# Helical recognition of the abscisic acid receptor PYL4

A phenylalanine projects from a helix of PYL4, a plant receptor for abscisic acid, into a binding site framed by loops. A 93-residue minibinder lays its first and third helices against this surface. All structures and outcomes here are computed, with no experimental confirmation.

Target: MPVNPPKSSLLLHRINNVNTATNTIATATANMLCQKEQLQFQKRFPATWSTPVPDAVARHHTLVVGPNQCCSSVVQQIAAPVSTVWSVVRRFDNPQAYKHFVKSCHVINGDGDVGTLREVHVISGLPAGRSTERLEILDDERHVISFSVIGGDHRLANYRSVTTLHPSPAGNGTVVVESYVVDVPPGNTNEDTCVFVDTIVKCNLQSLAQTAENLTRRNNNNHSSNNSSISSNNNGPIRSCSVLE

Starting binder: EEDDEDEEDEEEDEKINKKRIKMLKLLIILFFYEPDPNESEEEKKKWRRKLRRRMRESFSELKQLAKEKGDDDENDEELLEAFEEVLEILEKE

Predicted complex (target, then binder):
């Protein structure tokens, strides 16, 4: 009995059209996304994003899941324009701007294009110290960023994520969708690993929301008053525009 | 007066963020730390129980801070639910 051709060929085609000419591992080689992960993905969206998830969102979040891996997605609404949120999240060399477990980051190879490597150092007191990560997608037009973990002294091996930004349906904010896949560490279950990693991602995205919303408030105050913030003396060289290079 | 409210709100957000980071540090320690392989299973269980107790205490503090800030913050509620789910998993051990 012939198997019905999957709709996934159309979805994979659209995902490939979003990507640059450089290959992305997350989208081009997808064998399957099991129906269970698809149902959980849809349940994470706000009620105003009813089923089915819009194709423009879903196309970036089809990840290849290996036999001992788990995957999940986290959705965060942010009261800031997409361009403001993107200005923060696009900085592959500066994850510490919103990821509070990151102490420092430096680029070890590359110039910000796909294939750039960063070394991330985490804050002290953790049983991990560093992570080596590769930029897989940076699409400023469509607001897509993806990276993979390729090394480090931590137990989240082969982590890969895709983050996309979309205008809020209400029209005055941003919806951030972050999906990931990661190996299940020895001694853990699929469920435990996903709960743990979801919690980290959720914390990071809520911090992104705070950062972007603070930037939005600062921009609005500067336009409204024509004066410096409360920390400035009217001389203005210091704080009203966080000037200059 | 308005400036005072803005400063007080930022101070409360900073306190909550510090507790969020503390909770995540404890979760990472518990999730990734493997005791010395020469330790007995009893010592390993004792260590895990102690860490779980510290996490419950920190969670209670975070929950109290979020309540003092305001009950209608949807982001705080989502985060508390996430940490509670982690604690439920750890309590099965």
């Amino acid at each position: 009995m012939p198997v019905n051709p999957p709709k996934s060929s159309l979805l994979l085609h659209r995902i490939n059209n979003v990507n640059t000419a450089t290959n992305t591992i997350a989208t081009a080689t997808a064998n399957m996304l099991c129906q269970k992960e698809q149902l959980q993905f849809q349940k994470r969206f706000p009620a105003t994003w009813s089923t089915p998830v819009p194709d423009a969102v879903a196309r970036h979040h089809t990840l290849v899941v290996g036999p001992n891996q788990c995957c999940s997605s986290v959705v965060q609404q942010i009261a800031a324009p997409v361009s403001t949120v993107w200005s923060v999240v696009r900085r592959f060399d500066n994850p510490q701007a919103y990821k509070h477990f990151v102490k420092s980051c430096h680029v070890i190879n590359g110039d910000g294009d796909v294939g750039t490597l960063r070394e991330v150092h985490v804050i002290s007191g953790l049983p991990a110290g560093r992570s080596t990560e590769r930029l897989e997608i940076l699409d400023d037009e469509r607001h897509v960023i993806s990276f993979s973990v390729i090394g480090g002294d931590h137990r989240l091996a082969n982590y890969r994520s895709v983050t996309t930004l979309h205008p809020s349906p209400a029209g005055n904010g941003t919806v951030v969708v972050e999906s990931y896949v990661v190996d299940v560490p020895p001694g853990n279950t699929n469920e435990d690993t996903c709960v743990f990693v979801d919690t980290i991602v959720k914390c990071n995205l809520q911090s992104l929301a705070q950062t972007a919303e603070n930037l939005t408030r600062r921009n609005n105050n500067n336009h409204s008053s024509n004066n410096s913030s409360i920390s400035s003396n009217n001389n203005g060289p210091i704080r009203s525009c966080s000037v200059l290079e | 007066e308005e400036d005072d409210e803005d400063e007080e709100d930022e101070e409360e957000d900073e306190k909550i963020n510090k507790k969020r980071i503390k909770m995540l540090k404890l979760l990472i320690i518990l999730f990734f730390y493997e005791p010395d392989p020469n330790e007995s299973e009893e010592e390993k269980k004792k260590w895990r129980r102690k860490l779980r107790r510290r996490m419950r205490e920190s969670f209670s503090e975070l929950k109290q801070l979020a309540k003092e800030k305001g009950d209608d913050d949807e982001n705080d509620e989502e985060l508390l639910e996430a940490f509670e789910e982690v604690l439920e998993i750890l309590e099965k051990e």

That phenylalanine is the target's F196. Each candidate is compared with the parent, the best design so far. Mutated positions always belong to the binder.

## L24→Q + L90→F

L24, in helix 1, packs against target F101, I200 and C203, while L90, in helix 3, has no steady contact. The predicted verdict is weaker binding, so the parent stays. Q24 keeps I200 and C203 but loses F101, and F90 reaches target D192. Burying an amide without a hydrogen-bond partner may be the cost, though neither mutation is isolated.

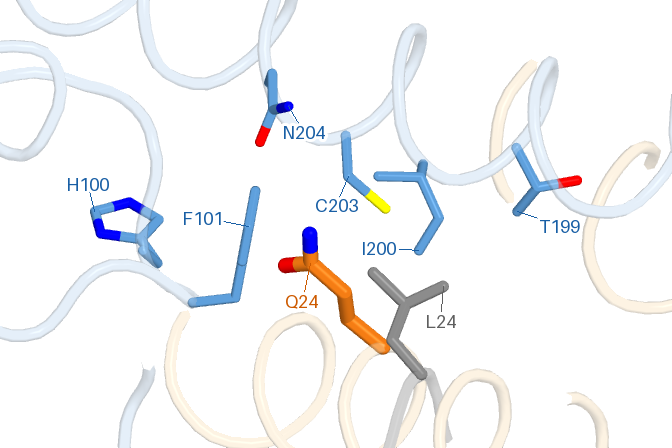
L24→Q near target F101, I200, C203 and N204, with the old side chain gray, the new one orange and target residues blue. Each close-up shows one of several predicted models, with close polar atoms joined by dashes; only those that persist from model to model count as bonds in the text.

## E34→P + A66→M + G70→K

Loop residue E34 grazes target R155; A66 and G70 make no steady contact. The predicted call is enhanced binding, and this candidate becomes the parent. P34 packs against R155, and binder R20 gains a hydrogen bond to target S207. Proline may stiffen the loop, but M66 and K70, still out of contact, could contribute indirectly.

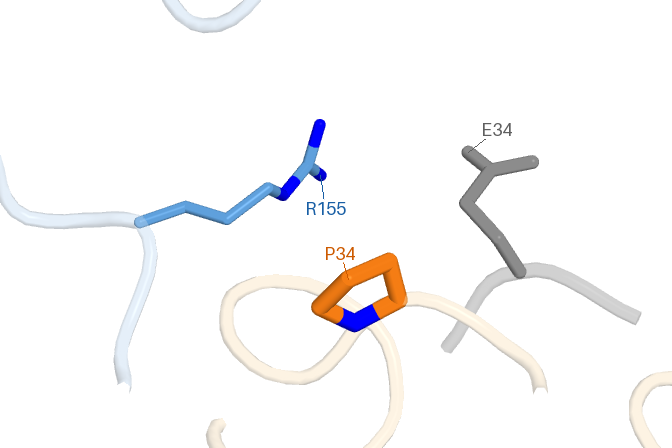
E34→P beside target R155.

## L79→Y + F83→L

In helix 3, L79 rests on target C203 and F83 on T199. The pair merits attention because it severely impairs predicted binding, and it is discarded. No reliable pose emerges, so the new contacts are unknown. Enlarging one side chain while shrinking its neighbor may spoil the fit between helices.

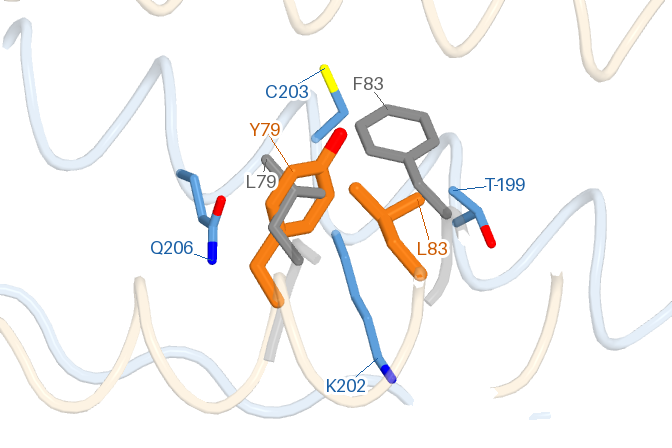
L79→Y + F83→L near target T199, K202, C203 and Q206.

## R20→A + V86→R

R20 hydrogen-bonds to target S207, Q210 and the C203 backbone, and V86 packs on F196 and T199. With these mutations, predicted binding falls steeply, and the parent stands. The binder adopts a different pose, with A20 on target I238 and R86 salt-bridged to D198 but close to the like-charged R44. Removing polar anchors and charging a nonpolar contact could each explain the displacement.

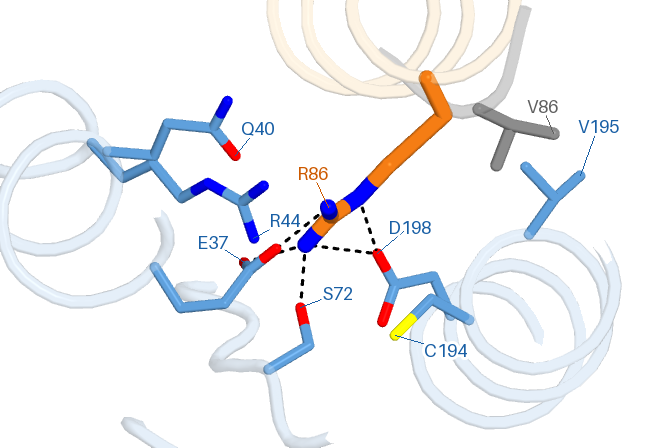
V86→R near target R44, V195 and D198, with the old binder laid onto the new pose.

## L24→Q + F32→V

L24 lies against target F101, I200 and C203, and F32, at the end of helix 1, against L156. Introducing the pair raises predicted affinity, making this the new parent. Q24 now retains F101 and hydrogen-bonds to target N204 and the I200 backbone. V32 packs on H154 and L156 and forms a backbone-to-backbone hydrogen bond with R155.

The smaller valine may let the helix seat where glutamine finds the partners it lacked in the first candidate. The parents also differ, so valine cannot take sole credit.

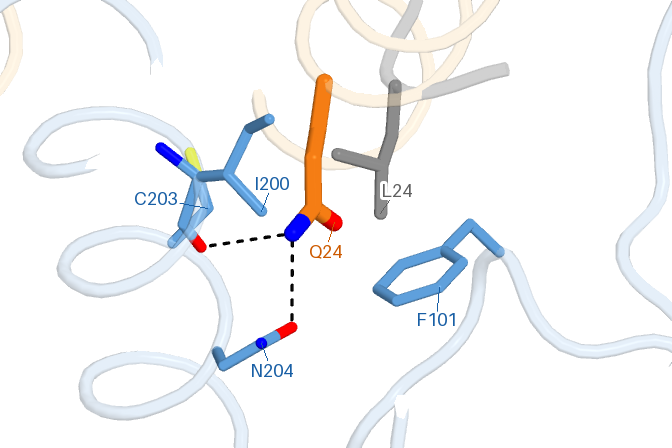
L24→Q among target F101, I200, C203 and N204.

## K25→Q + N75→D

K25 packs on target F101, while N75, in helix 3, hydrogen-bonds to Q76 and, through the backbone, Q206. The computed verdict is steady binding, so neither mutation is kept. Both replacements preserve these contacts, suggesting that charge matters little at either position.

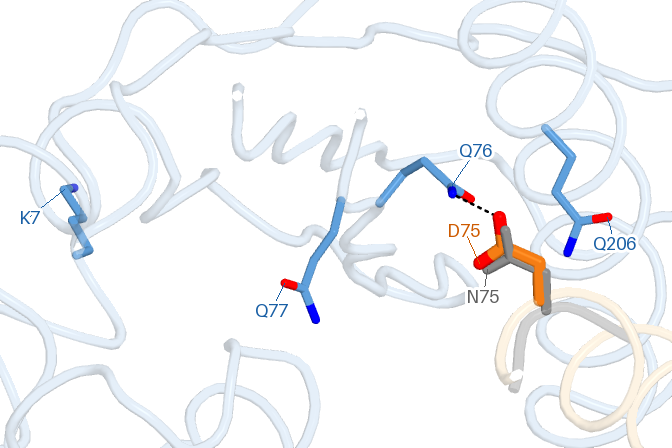
N75→D near target Q76 and Q206.

## I29→Q + N75→D

I29 touches target S124, and N75 bonds to Q76 and Q206. The prediction shows no real effect on binding, and the parent remains. Q29 moves to target I123, while D75 again preserves the hydrogen bonds. Position 29 apparently need not be hydrophobic.

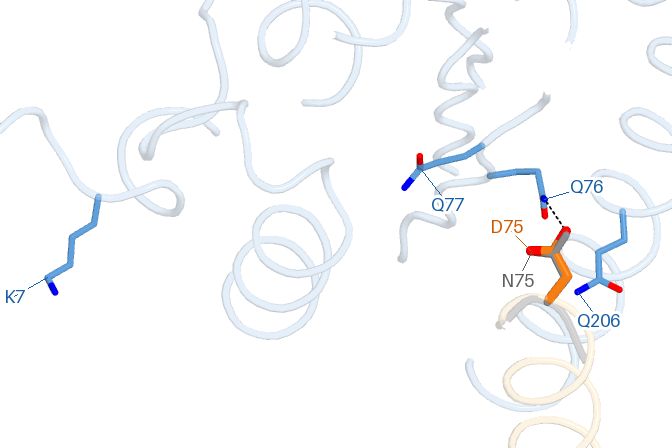
N75→D with target K7, Q76, Q77 and Q206.

## N17→F + K67→G + D72→P

N17 hydrogen-bonds to target Q210; K67 and D72 have no steady partners. This set is instructive because it leaves predicted binding about level, and it is not adopted. F17 packs on target H100 and Q210, and binder R20 takes up a hydrogen bond to Q210, perhaps compensating. G67 and P72 stay out of contact.

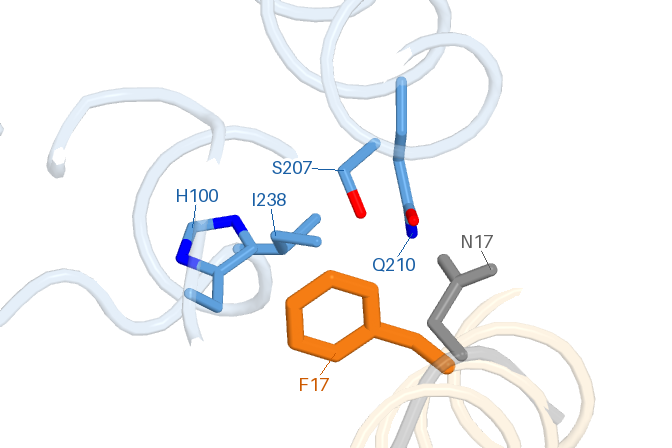
N17→F near target H100 and Q210.

## I29→V + F31→W + D36→H

I29 touches target S124, and D36 skims L126. F31 sits among L156, P185, T193, F196 and V197, with a backbone hydrogen bond to R155. With these mutations, predicted binding stays put, as does the parent. W31 keeps those contacts and adds a hydrogen bond to N188, H36 meets P127, and V29 only brushes I123. The pocket seems to accept a larger ring without evident gain.

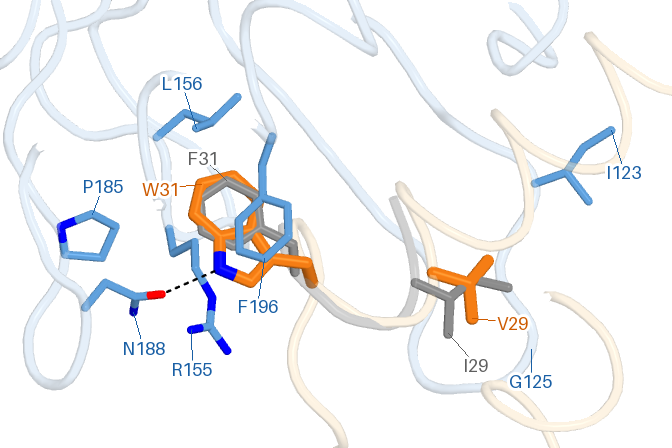
F31→W + I29→V near target I123, R155, L156, N188 and F196.

## I29→Q + W47→Y

I29 lies on target S124, whereas W47, in helix 2, has no steady contact. Introducing the pair maintains predicted affinity, and the parent is retained. Q29 now packs on target L126, which Y47 just grazes. Glutamine's shifting partners suggest a loosely constrained edge of the interface.

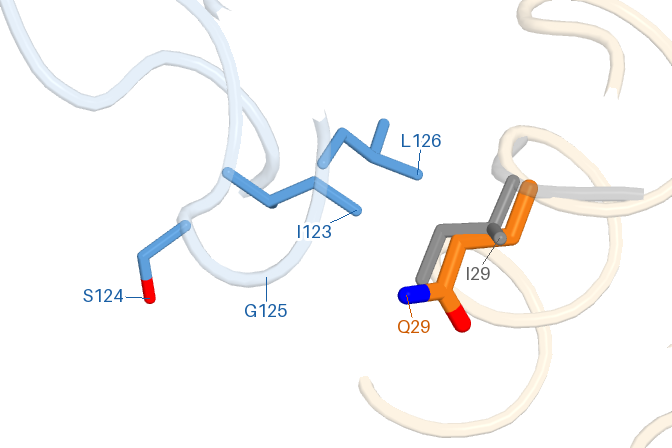
I29→Q beside target I123, S124, G125 and L126.

## I29→A + F31→L + I89→A

I29 contacts target S124, F31 fills the pocket beside F196, and I89 covers D192, V195 and F196. The predicted verdict is much weaker binding, and the candidate is dropped. The pose shifts: L31 holds only L156 and V197, A89 only F196, and A29 hardly reaches the target. Since position 29 has tolerated other residues, lost bulk at 31 or 89 is the likelier cause.

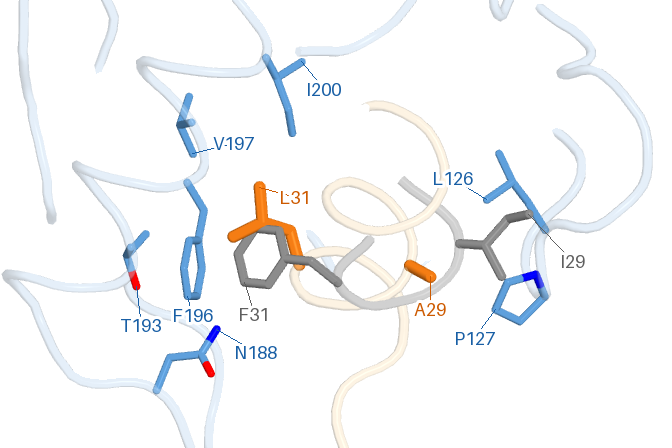
F31→L + I29→A near target L126, T193, F196 and V197.

## K45→R + R54→Q

Both residues lie in helix 2, without steady target contacts. The predicted call is unchanged binding, so the parent continues. Neither replacement engages the target, which probably explains the indifference.

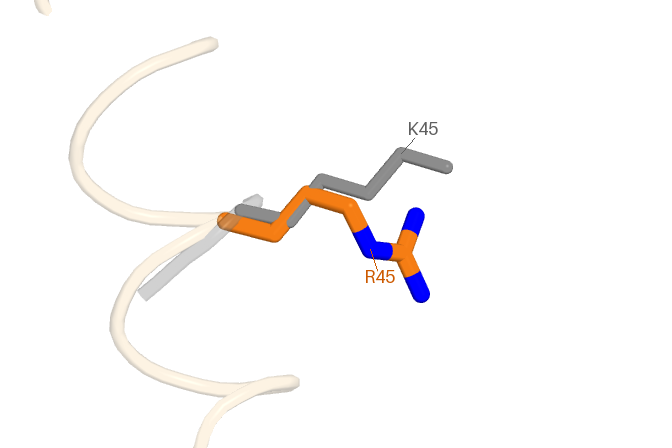
K45→R, with no target residue close enough to draw.

## K25→Q + E78→Q + V86→F

K25 packs on target F101, E78 has no steady partner, and V86 sits against F196 and T199. The combination is notable for sharply impairing predicted binding, and it is set aside. F86 keeps F196 but loses T199, binder L90 leaves F196, and Q25 and Q78 make only glancing contacts. K25→Q was tolerated earlier, so suspicion falls on the large ring at 86, which may pry helix 3 away.

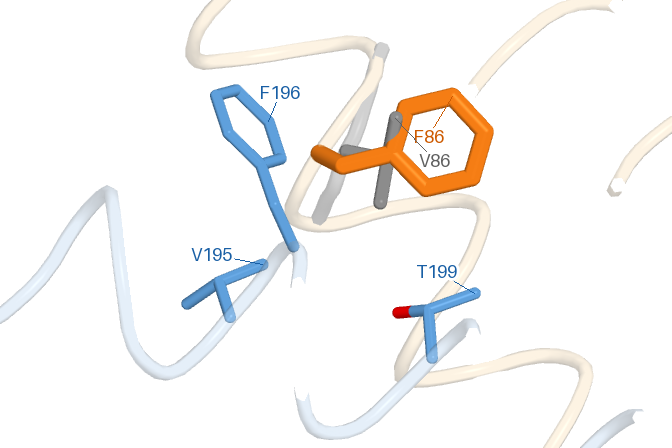
V86→F against target V195, F196 and T199.

## Y33→L + E78→D + L90→F

Loop residue Y33 spans target V122, G129, D153 and H154, L90 touches F196, and E78 has no steady contact. With these mutations, predicted binding holds about even, and none is carried forward. L33 retains only V122, F90 stays on F196, and D78 brushes K202. Binder P34 gains contact with D153, possibly offsetting the loss of tyrosine's reach.

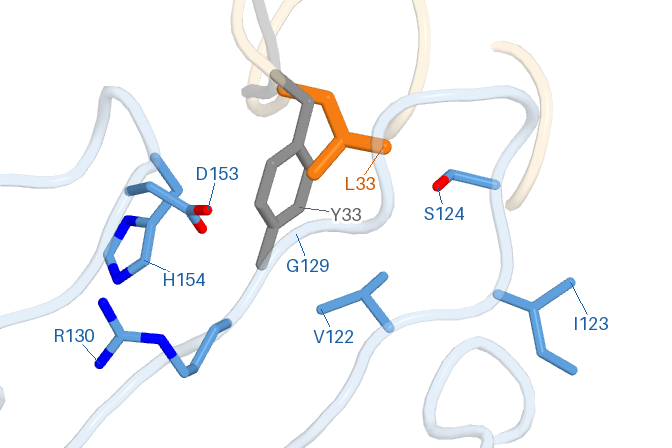
Y33→L near target V122, G129, D153 and H154.

## V32→I + E78→D

V32 packs on target H154 and L156 and pairs its backbone with R155; E78 lacks a steady partner. Introducing the two preserves predicted affinity, leaving the parent in place. I32 keeps these interactions and adds I200, while binder F31 loses L156 and D78 remains marginal. Either β-branched residue appears to fit.

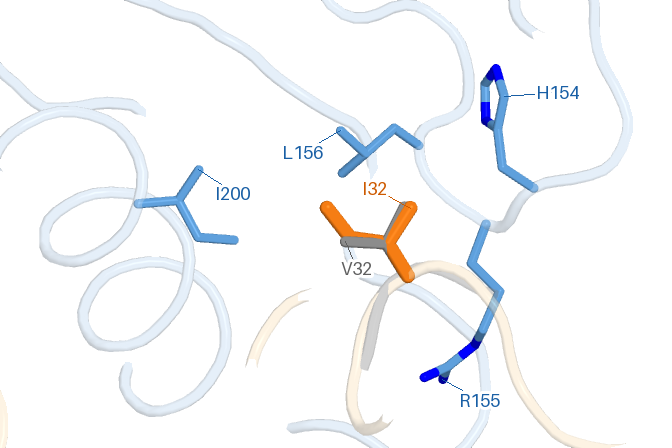
V32→I among target H154, R155, L156 and I200.

## E74→P + N75→D

E74, early in helix 3, has no steady contact, and N75 bonds to target Q76 and Q206. The computed verdict is little change, and the parent stays. D75 keeps both bonds and P74 remains out of contact. Proline is often tolerated near the start of a helix, as it seems to be here.

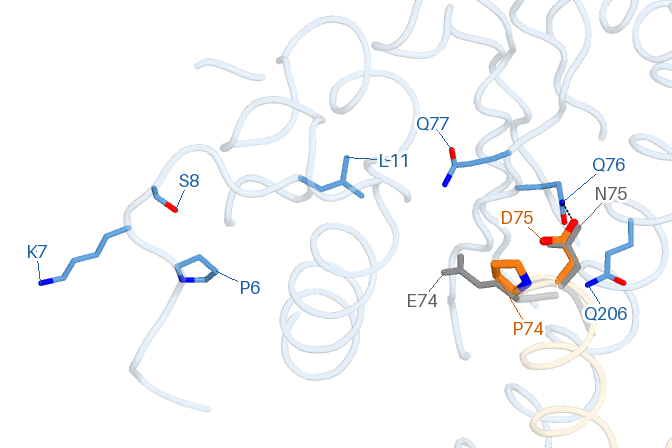
E74→P + N75→D near target K7, Q76 and Q206.

## The final design

The best design carries L24→Q + F32→V + E34→P + A66→M + G70→K. Its predicted binding is far better than that of the start, and its interface is modelled with confidence.

Final binder: EEDDEDEEDEEEDEKINKKRIKMQKLLIILFVYPPDPNESEEEKKKWRRKLRRRMRESFSELKQLMKEKKDDDENDEELLEAFEEVLEILEKE

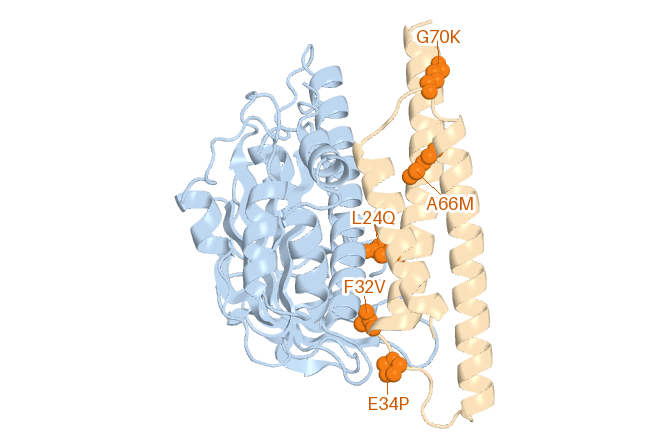
The final complex, with the target pale blue, the binder pale orange and side chains that differ from the start as orange spheres.

## What PYL4 asks of a binder

The predictions favor a nonpolar core around target F196, T199 and I200. Binder L27 and I28 pack there from helix 1, with an aromatic residue, phenylalanine or tryptophan, at 31. Helix 3 contributes F83, a compact V86 and I89.

Beside this core, they favor valine or isoleucine at 32, with a backbone bond to target R155, and proline at 34. Glutamine suits position 24 when it can hydrogen-bond to target N204 and I200. Arginine at 20 and asparagine or aspartate at 75 supply further polar contacts. Positions 17, 29 and 33 and the tested sites in helix 2 appear more permissive.

The changes to avoid are inferred from combined mutations: bulk or charge at 86, shrinking 31 and 89 together, removing R20, pairing tyrosine at 79 with leucine at 83, and burying a polar side chain without a partner.